Biochemist: The target is a LuxR family two-component transcriptional regulator from Spirochaetales, possibly just one domain of it: MAKTFYIVDDHELLRIGTISFIEKKSDWICKGNAGTPESELSDLALLSGGNMLPDLVISDLNFSGDDAGFDFIAKLHTLYPELKIIVYSMFFSAGMVQTAIQNGAAGYISKNAPSDELIECMENAFVQKELRENLVKFNSFTDALTQREKQVMALILQNLSNMQIAEKLQIRQRAVENYISSIYEKTGINDKKEFISQFGK

The starting nanobody is: EVQLVESGGGLVKPGGSLRLSCAASGFTLSSYVMFWFRQAPGKEREFVSAIGPFGGVNYADSVKGRFTISRDNAKNSLYLQMNSLRAEDTAVYYCVTARLLGYFFKEYWGQGTLVTVSS

Folding the sequences together gives this model.
Amino acid sequence: MAKTFYIVDDHELLRIGTISFIEKKSDWICKGNAGTPESELSDLALLSGGNMLPDLVISDLNFSGDDAGFDFIAKLHTLYPELKIIVYSMFFSAGMVQTAIQNGAAGYISKNAPSDELIECMENAFVQKELRENLVKFNSFTDALTQREKQVMALILQNLSNMQIAEKLQIRQRAVENYISSIYEKTGINDKKEFISQFGK
Amino acid sequence: EVQLVESGGGLVKPGGSLRLSCAASGFTLSSYVMFWFRQAPGKEREFVSAIGPFGGVNYADSVKGRFTISRDNAKNSLYLQMNSLRAEDTAVYYCVTARLLGYFFKEYWGQGTLVTVSS
Repeated sequence: MAKTFYIVDDHELLRIGTISFIEKKSDWICKGNAGTPESELSDLALLSGGNMLPDLVISDLNFSGDDAGFDFIAKLHTLYPELKIIVYSMFFSAGMVQTAIQNGAAGYISKNAPSDELIECMENAFVQKELRENLVKFNSFTDALTQREKQVMALILQNLSNMQIAEKLQIRQRAVENYISSIYEKTGINDKKEFISQFGK
Repeated sequence: EVQLVESGGGLVKPGGSLRLSCAASGFTLSSYVMFWFRQAPGKEREFVSAIGPFGGVNYADSVKGRFTISRDNAKNSLYLQMNSLRAEDTAVYYCVTARLLGYFFKEYWGQGTLVTVSS
């Protein structure tokens, strides 16, 4: 009924404002917050020892310029397998979402999303894992692709070479290379064979 | 608005077959990942199968080789062919899709169709 959450983010004003918004607009109750992963671990250990572990954590990926966010998600998931973790990040790509899910995240949302959608993401964290994994795997990030990038992606999935793509679209091979680089950046997959394996079947 | 309407459920004997249908409206089904889920009485909802817009398919281990997901783009419809049915396949079957809105998932579920596998 009343669900509880914890938020970790190194941006204090965002953290406090996010808590206020969630508690005003929903029945969710904040159990704590921290500016660092270390402070969060200490707090969660105390809460767990008192049988008061929150139902969900809202977690940033980037702490003071470090890239340790995915490792931290994996640590939390190992320590607390039933804890739902959603990533709340300025950045989005298929590779980042897939990596977060592989490390135990139950959801991923952009800080650029409307605030009402954050609460829906928190509720959706309790949705079936297979639904999230298949959405990521099959087509969740094509919405970020331009129309030309979608055309190039479709030809990659047909296993055409860069030269064949260039000929088919009547553009320079250098332009094809730029589109492919953009697709890989947006999807987070930087290997053609892996890309085809993930999306071509 | 998105609507998903399942049909084709019923009573069938073990070893039998059924074909479930899902009519979609409010969106172009072939542009989205489509799912079948099921829920047996007293149990949690369980993944059955998925089909992506580029034709990739995935199946739960419990149904591989027995169930086939497909779609008909002209009819904007999703199908599940269920063969060699077993008592444990008894469940309400749901047609499902989800959209990425601001990088989170919004789910759309049909009303479900009951499949009963019984002697």

What is the site like?

Structural biologist: It is largely helical, with a short strand and some loops. Hydrophobic target residues such as I109, L131, L135 and F138 lie among polar ones such as E117, E120 and N134. All the structures and binding outcomes here are computed rather than measured. Numbering runs sequentially along each chain, not by an antibody scheme.

Biochemist: The starting nanobody is our template until something beats it. The first step is F to L at position 104, in CDR3. What happens?

Structural biologist: The template has no reliable pose, so F104 has no contacts I can name. Predicted affinity stays about the same, and the template stands. The leucine variant's placement is just as uncertain.

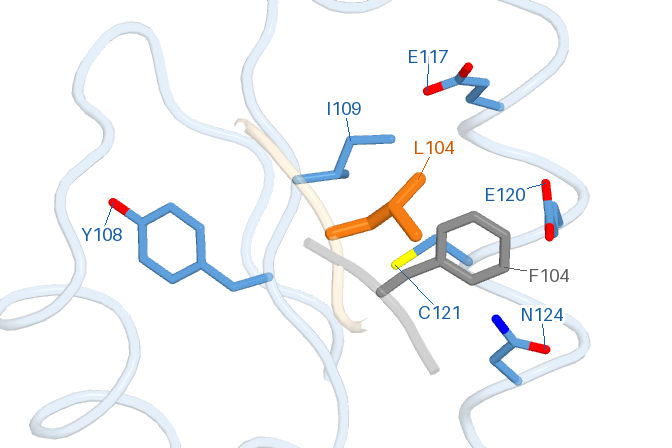
F to L at position 104, with the old side chain gray, the new one orange, and target residues including I109, E117 and C121 blue. These views use one predicted model apiece and draw its polar contacts as dashes; the discussion ignores those that don't recur across predictions.

Biochemist: What about A to S at position 50, in CDR2?

Structural biologist: The alanine's partners are unknown too. This edit is predicted to diminish binding and is dropped. The serine variant has no dependable pose, so contacts cannot explain the loss.

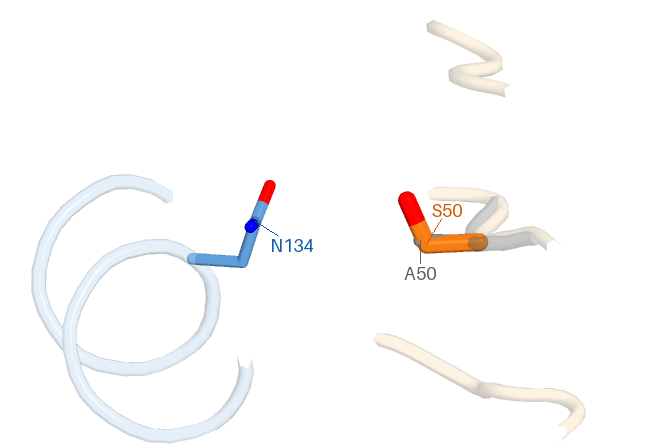
A to S at position 50 beside target N134, with the old binder laid onto the new pose.

Biochemist: And V to F at position 57, also in CDR2?

Structural biologist: I cannot place V57 against the target. Predicted binding is essentially unchanged, so valine stays. The phenylalanine only grazes target K137 and F138, probably burying too little surface to matter.

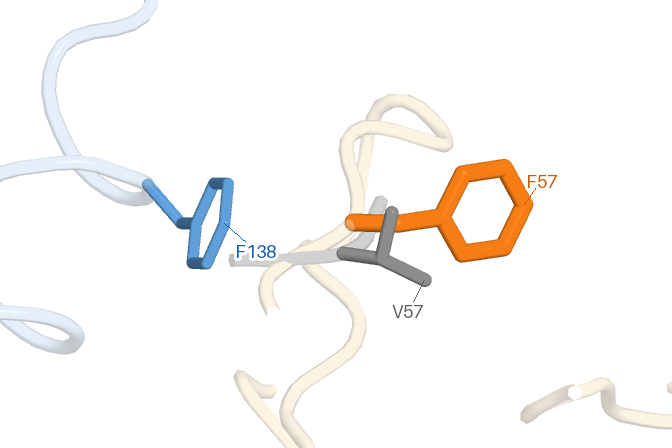
V to F at position 57, shown with target F138.

Biochemist: In the same loop, what does N to Y at position 58 do?

Structural biologist: N58 has no trustworthy contacts to compare. The variant is expected to be a weaker binder, and we keep asparagine. The tyrosine's placement is unresolved, leaving the cause open.

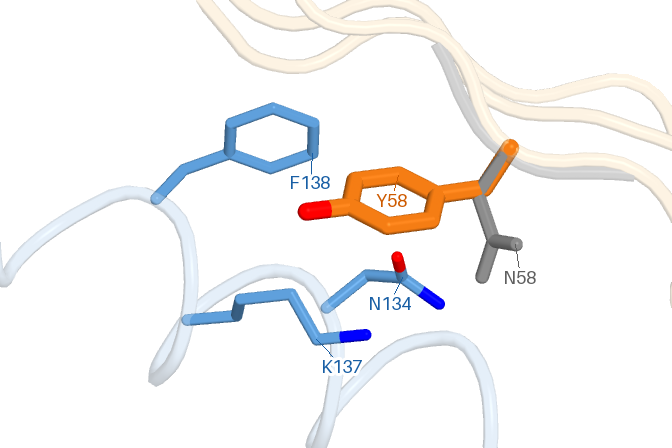
N to Y at position 58 near target N134, K137 and F138, with the old binder laid onto the new pose.

Biochemist: How about F to W at position 54, again in CDR2?

Structural biologist: What F54 touches is uncertain. By the model, the variant is about as likely to bind, so the template holds. The tryptophan rests against target K150. An aromatic ring can pair well with lysine, but here that apparently adds little.

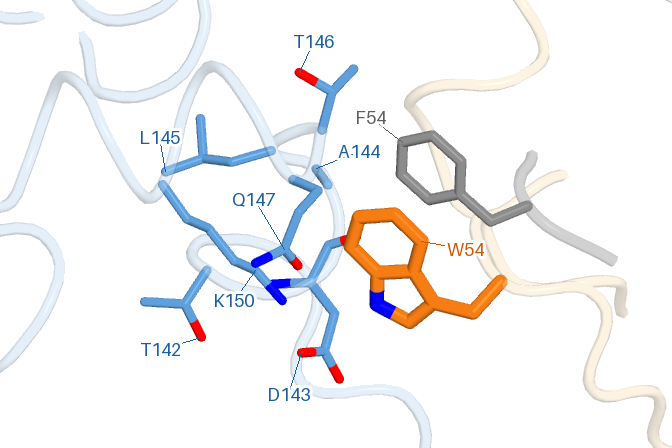
F to W at position 54, with target residues including T146, Q147 and K150.

Biochemist: Next door is G to R at position 55. How does it fare?

Structural biologist: The glycine has no assignable partner. Predicted affinity holds level, and the edit is left behind. The arginine just brushes target K201, a like charge that offers no salt bridge.

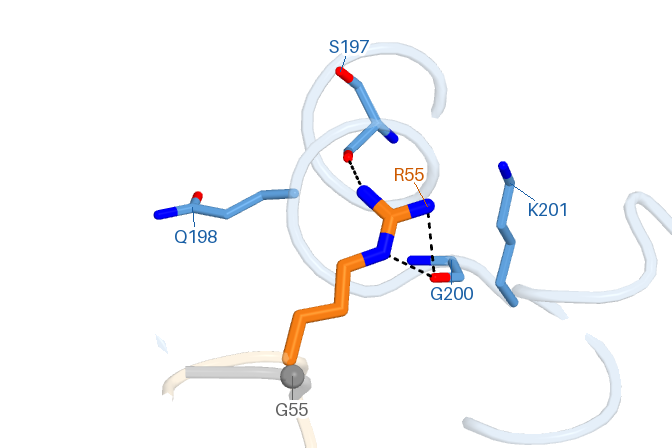
G to R at position 55 near target S197, Q198, G200 and K201, with the old binder laid onto the new pose.

Biochemist: Back in CDR3, what comes of F to M at position 104?

Structural biologist: F104 still lacks a settled location on the target. This edit is predicted to boost binding, and the variant becomes the template. M104 nestles against target I109, E117 and C121. Since leucine makes no difference here, hydrophobicity alone seems insufficient. Methionine's flexible, unbranched chain may fit where a ring or a branch fits poorly.

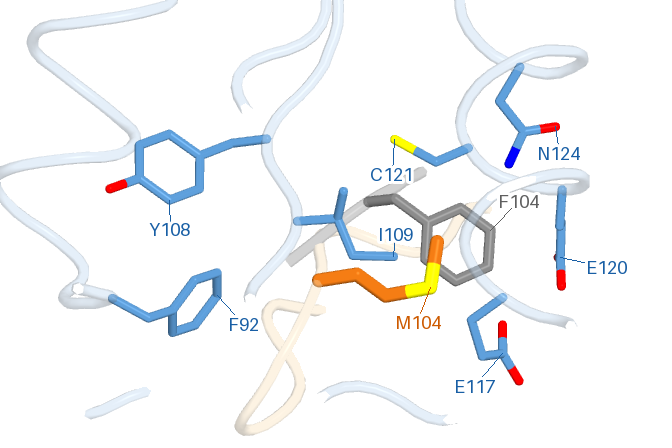
F to M at position 104, with target residues including I109, E117, E120 and C121.

Biochemist: With M104 in place, the next step is E to Y at position 107, in CDR3.

Structural biologist: The glutamate lies against target V127 and L131. Predicted affinity increases with tyrosine, which joins the template. Its ring meets target N124, L131 and L135, and probably suits that mostly nonpolar surface better than a charge does. Elsewhere, binder K106 gains a salt bridge to target E117, while binder S31 loses touch with target K150.

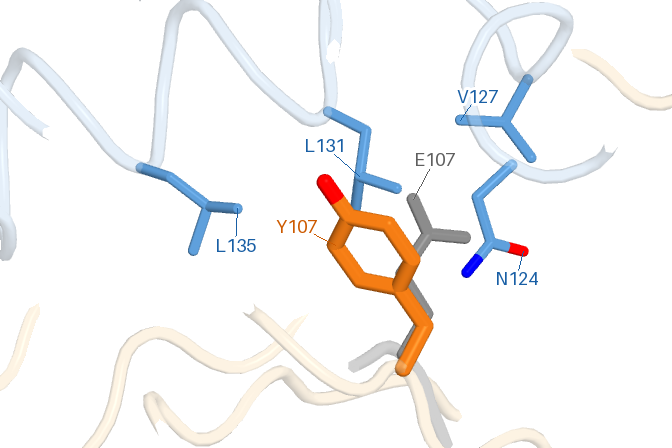
E to Y at position 107, with target N124, V127, L131 and L135.

Biochemist: What about V to T at position 57?

Structural biologist: In this template, V57 skims target F138. The variant is expected to bind about equally well, so valine remains. Threonine makes the same glancing contact. Together with the phenylalanine result, that suggests a tolerant position on the rim.

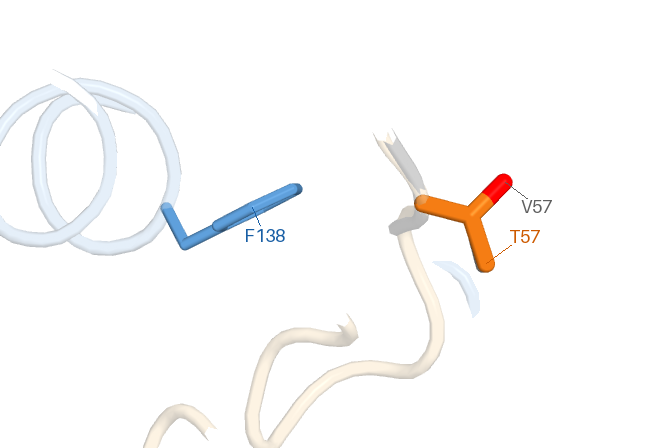
V to T at position 57 beside target F138, with the old binder laid onto the new pose.

Biochemist: And F to L at position 105, in CDR3?

Structural biologist: F105 leans on target V97. The leucine variant is more likely to bind, by the model, and is carried forward. L105 contacts target L135, which binder Y107 gives up, while binder Y107 and W109 both gain target V127. Target Q128 trades its contacts with binder F37 and R45 for a backbone hydrogen bond with binder F47. The smaller side chain may let the whole interface settle differently.

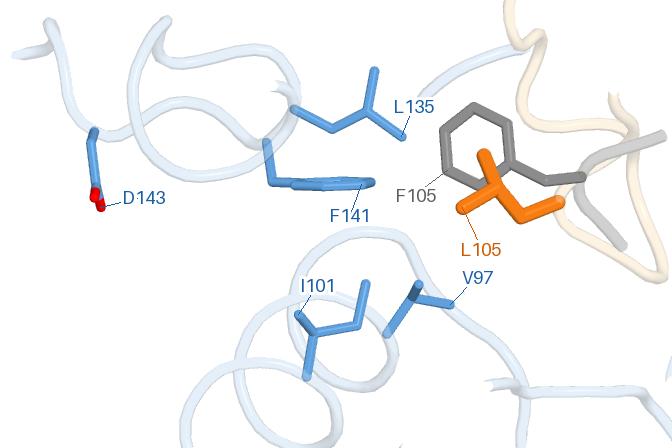
F to L at position 105, with target residues including V97, I101 and L135.

Biochemist: On that template, what does A to M at position 50 do?

Structural biologist: A50 now sits against target N134 and F138. Predicted affinity decreases sharply, so alanine stays. Methionine keeps only N134. Binder F47 loses target Q128 and N134, and binder V33 loses target L135, although binder S31 and Y32 find new contacts around target T142. The longer side chain probably wedges a close-fitting region out of position.

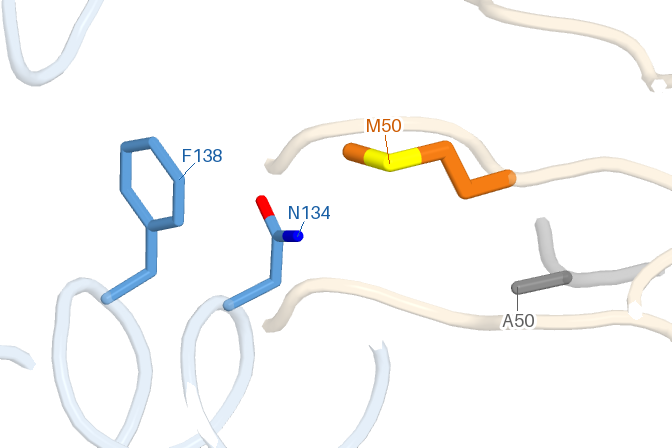
A to M at position 50, with target N134 and F138.

Biochemist: Over in CDR1, how does F to I at position 35 turn out?

Structural biologist: The ring spans target L131, N134 and L135. Replacing it is predicted to diminish binding, and the template is unchanged. Isoleucine reaches only L131, so it likely covers too little of this helix face. Binder V96 also picks up target L131, target Q128 shifts back from binder F47 to F37 and R45, and binder W109 loses target V127.

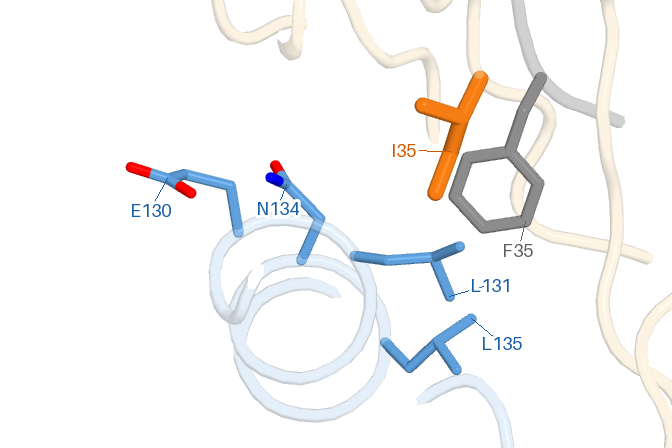
F to I at position 35, with target E130, L131, N134 and L135.

Biochemist: What about M to F at position 104, restoring the starting residue among its new neighbors?

Structural biologist: M104 currently touches target I109, E117, E120 and C121. The variant is expected to be a weaker binder, so methionine is retained. Phenylalanine keeps those partners except C121, and binder K106 loses its salt bridge to target E117. Again, the rigid ring seems a poorer fit than the flexible chain.

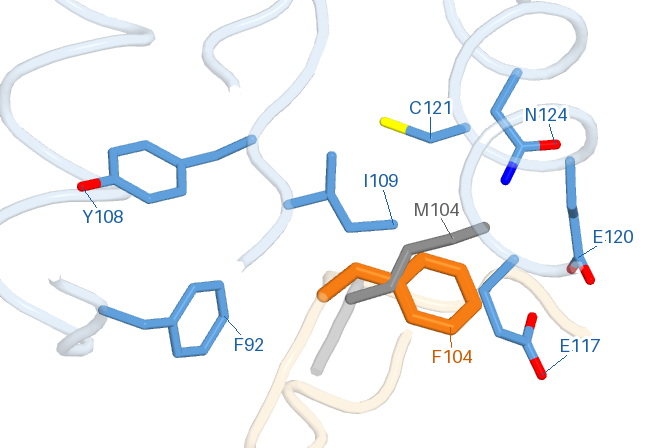
M to F at position 104, with target residues including I109, E117, E120 and C121.

Biochemist: How does A to S at position 50 behave on the present template?

Structural biologist: The alanine's methyl group is tucked against target N134 and F138. With serine, the design is far less likely to bind, by the model, and the edit is dropped. Serine hydrogen-bonds to N134 but lacks the alanine's packing, and binder N58 loses target F138. That new bond probably cannot repay the lost packing and the cost of stripping water from a hydroxyl.

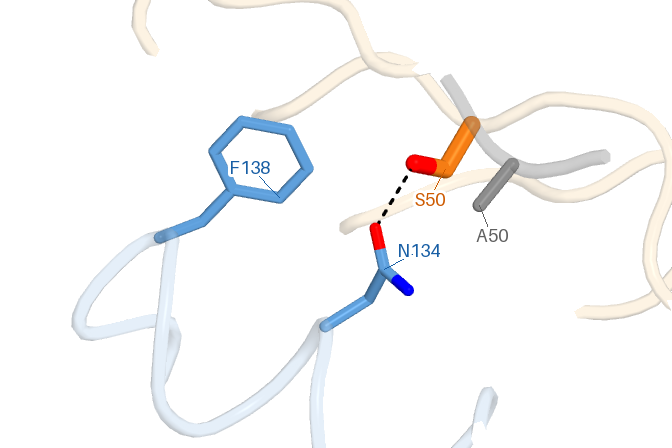
A to S at position 50, with target N134 and F138.

Biochemist: And V to W at position 33, in CDR1?

Structural biologist: V33 contacts target L135, F138 and S140. The edit is predicted to diminish binding greatly, so valine stays. Tryptophan keeps F138 and S140 but loses L135. Binder V96 gains target L131, yet binder F47 loses target Q128 and E130, and binder A50 loses target N134. The bulky ring likely pushes its neighbors out of place.

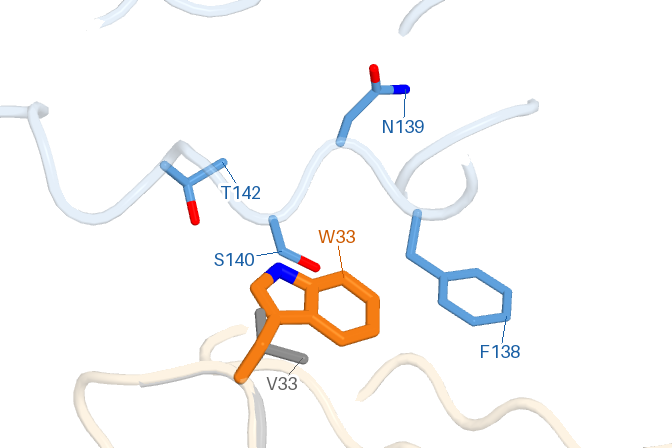
V to W at position 33 near target F138, N139, S140 and T142, with the old binder laid onto the new pose.

Biochemist: Which design comes out best overall?

Structural biologist: The template carrying F to M at position 104, F to L at position 105 and E to Y at position 107. It is expected to be a far stronger binder than the start, and its interface is confidently modelled. Its sequence is: EVQLVESGGGLVKPGGSLRLSCAASGFTLSSYVMFWFRQAPGKEREFVSAIGPFGGVNYADSVKGRFTISRDNAKNSLYLQMNSLRAEDTAVYYCVTARLLGYMLKYYWGQGTLVTVSS

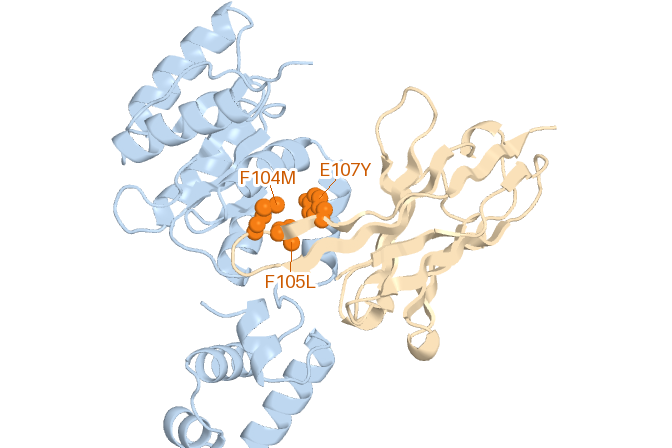
The whole final complex, with the target pale blue, the binder pale orange, and side chains that differ from the start as orange spheres.

Biochemist: So what does this target want from a binder?

Structural biologist: In CDR3, the predictions favor flexible methionine at 104 against target I109 and C121, leucine at 105 against target L135, and tyrosine at 107 across target N124, V127 and L131. Other modelled contacts are untested by edits: binder L100 meets target F92, A94 and F141, binder Y103 pairs backbones with target S110, and binder K106 forms salt bridges with target E117 and E120.

Along the target helix from E130 to F138, they favor a binder with compact valine at 33, a broad phenylalanine at 35, small nonpolar alanine at 50, and asparagine at 58, which hydrogen-bonds to target N134. Framework F37 and F47 extend that surface. The edits tried at binder positions 54, 55 and 57 make little predicted difference. The predictions argue against a bulky ring at 33, a smaller branched side chain at 35, added size or polarity at 50, tyrosine at 58, phenylalanine at 104 or 105, and glutamate at 107.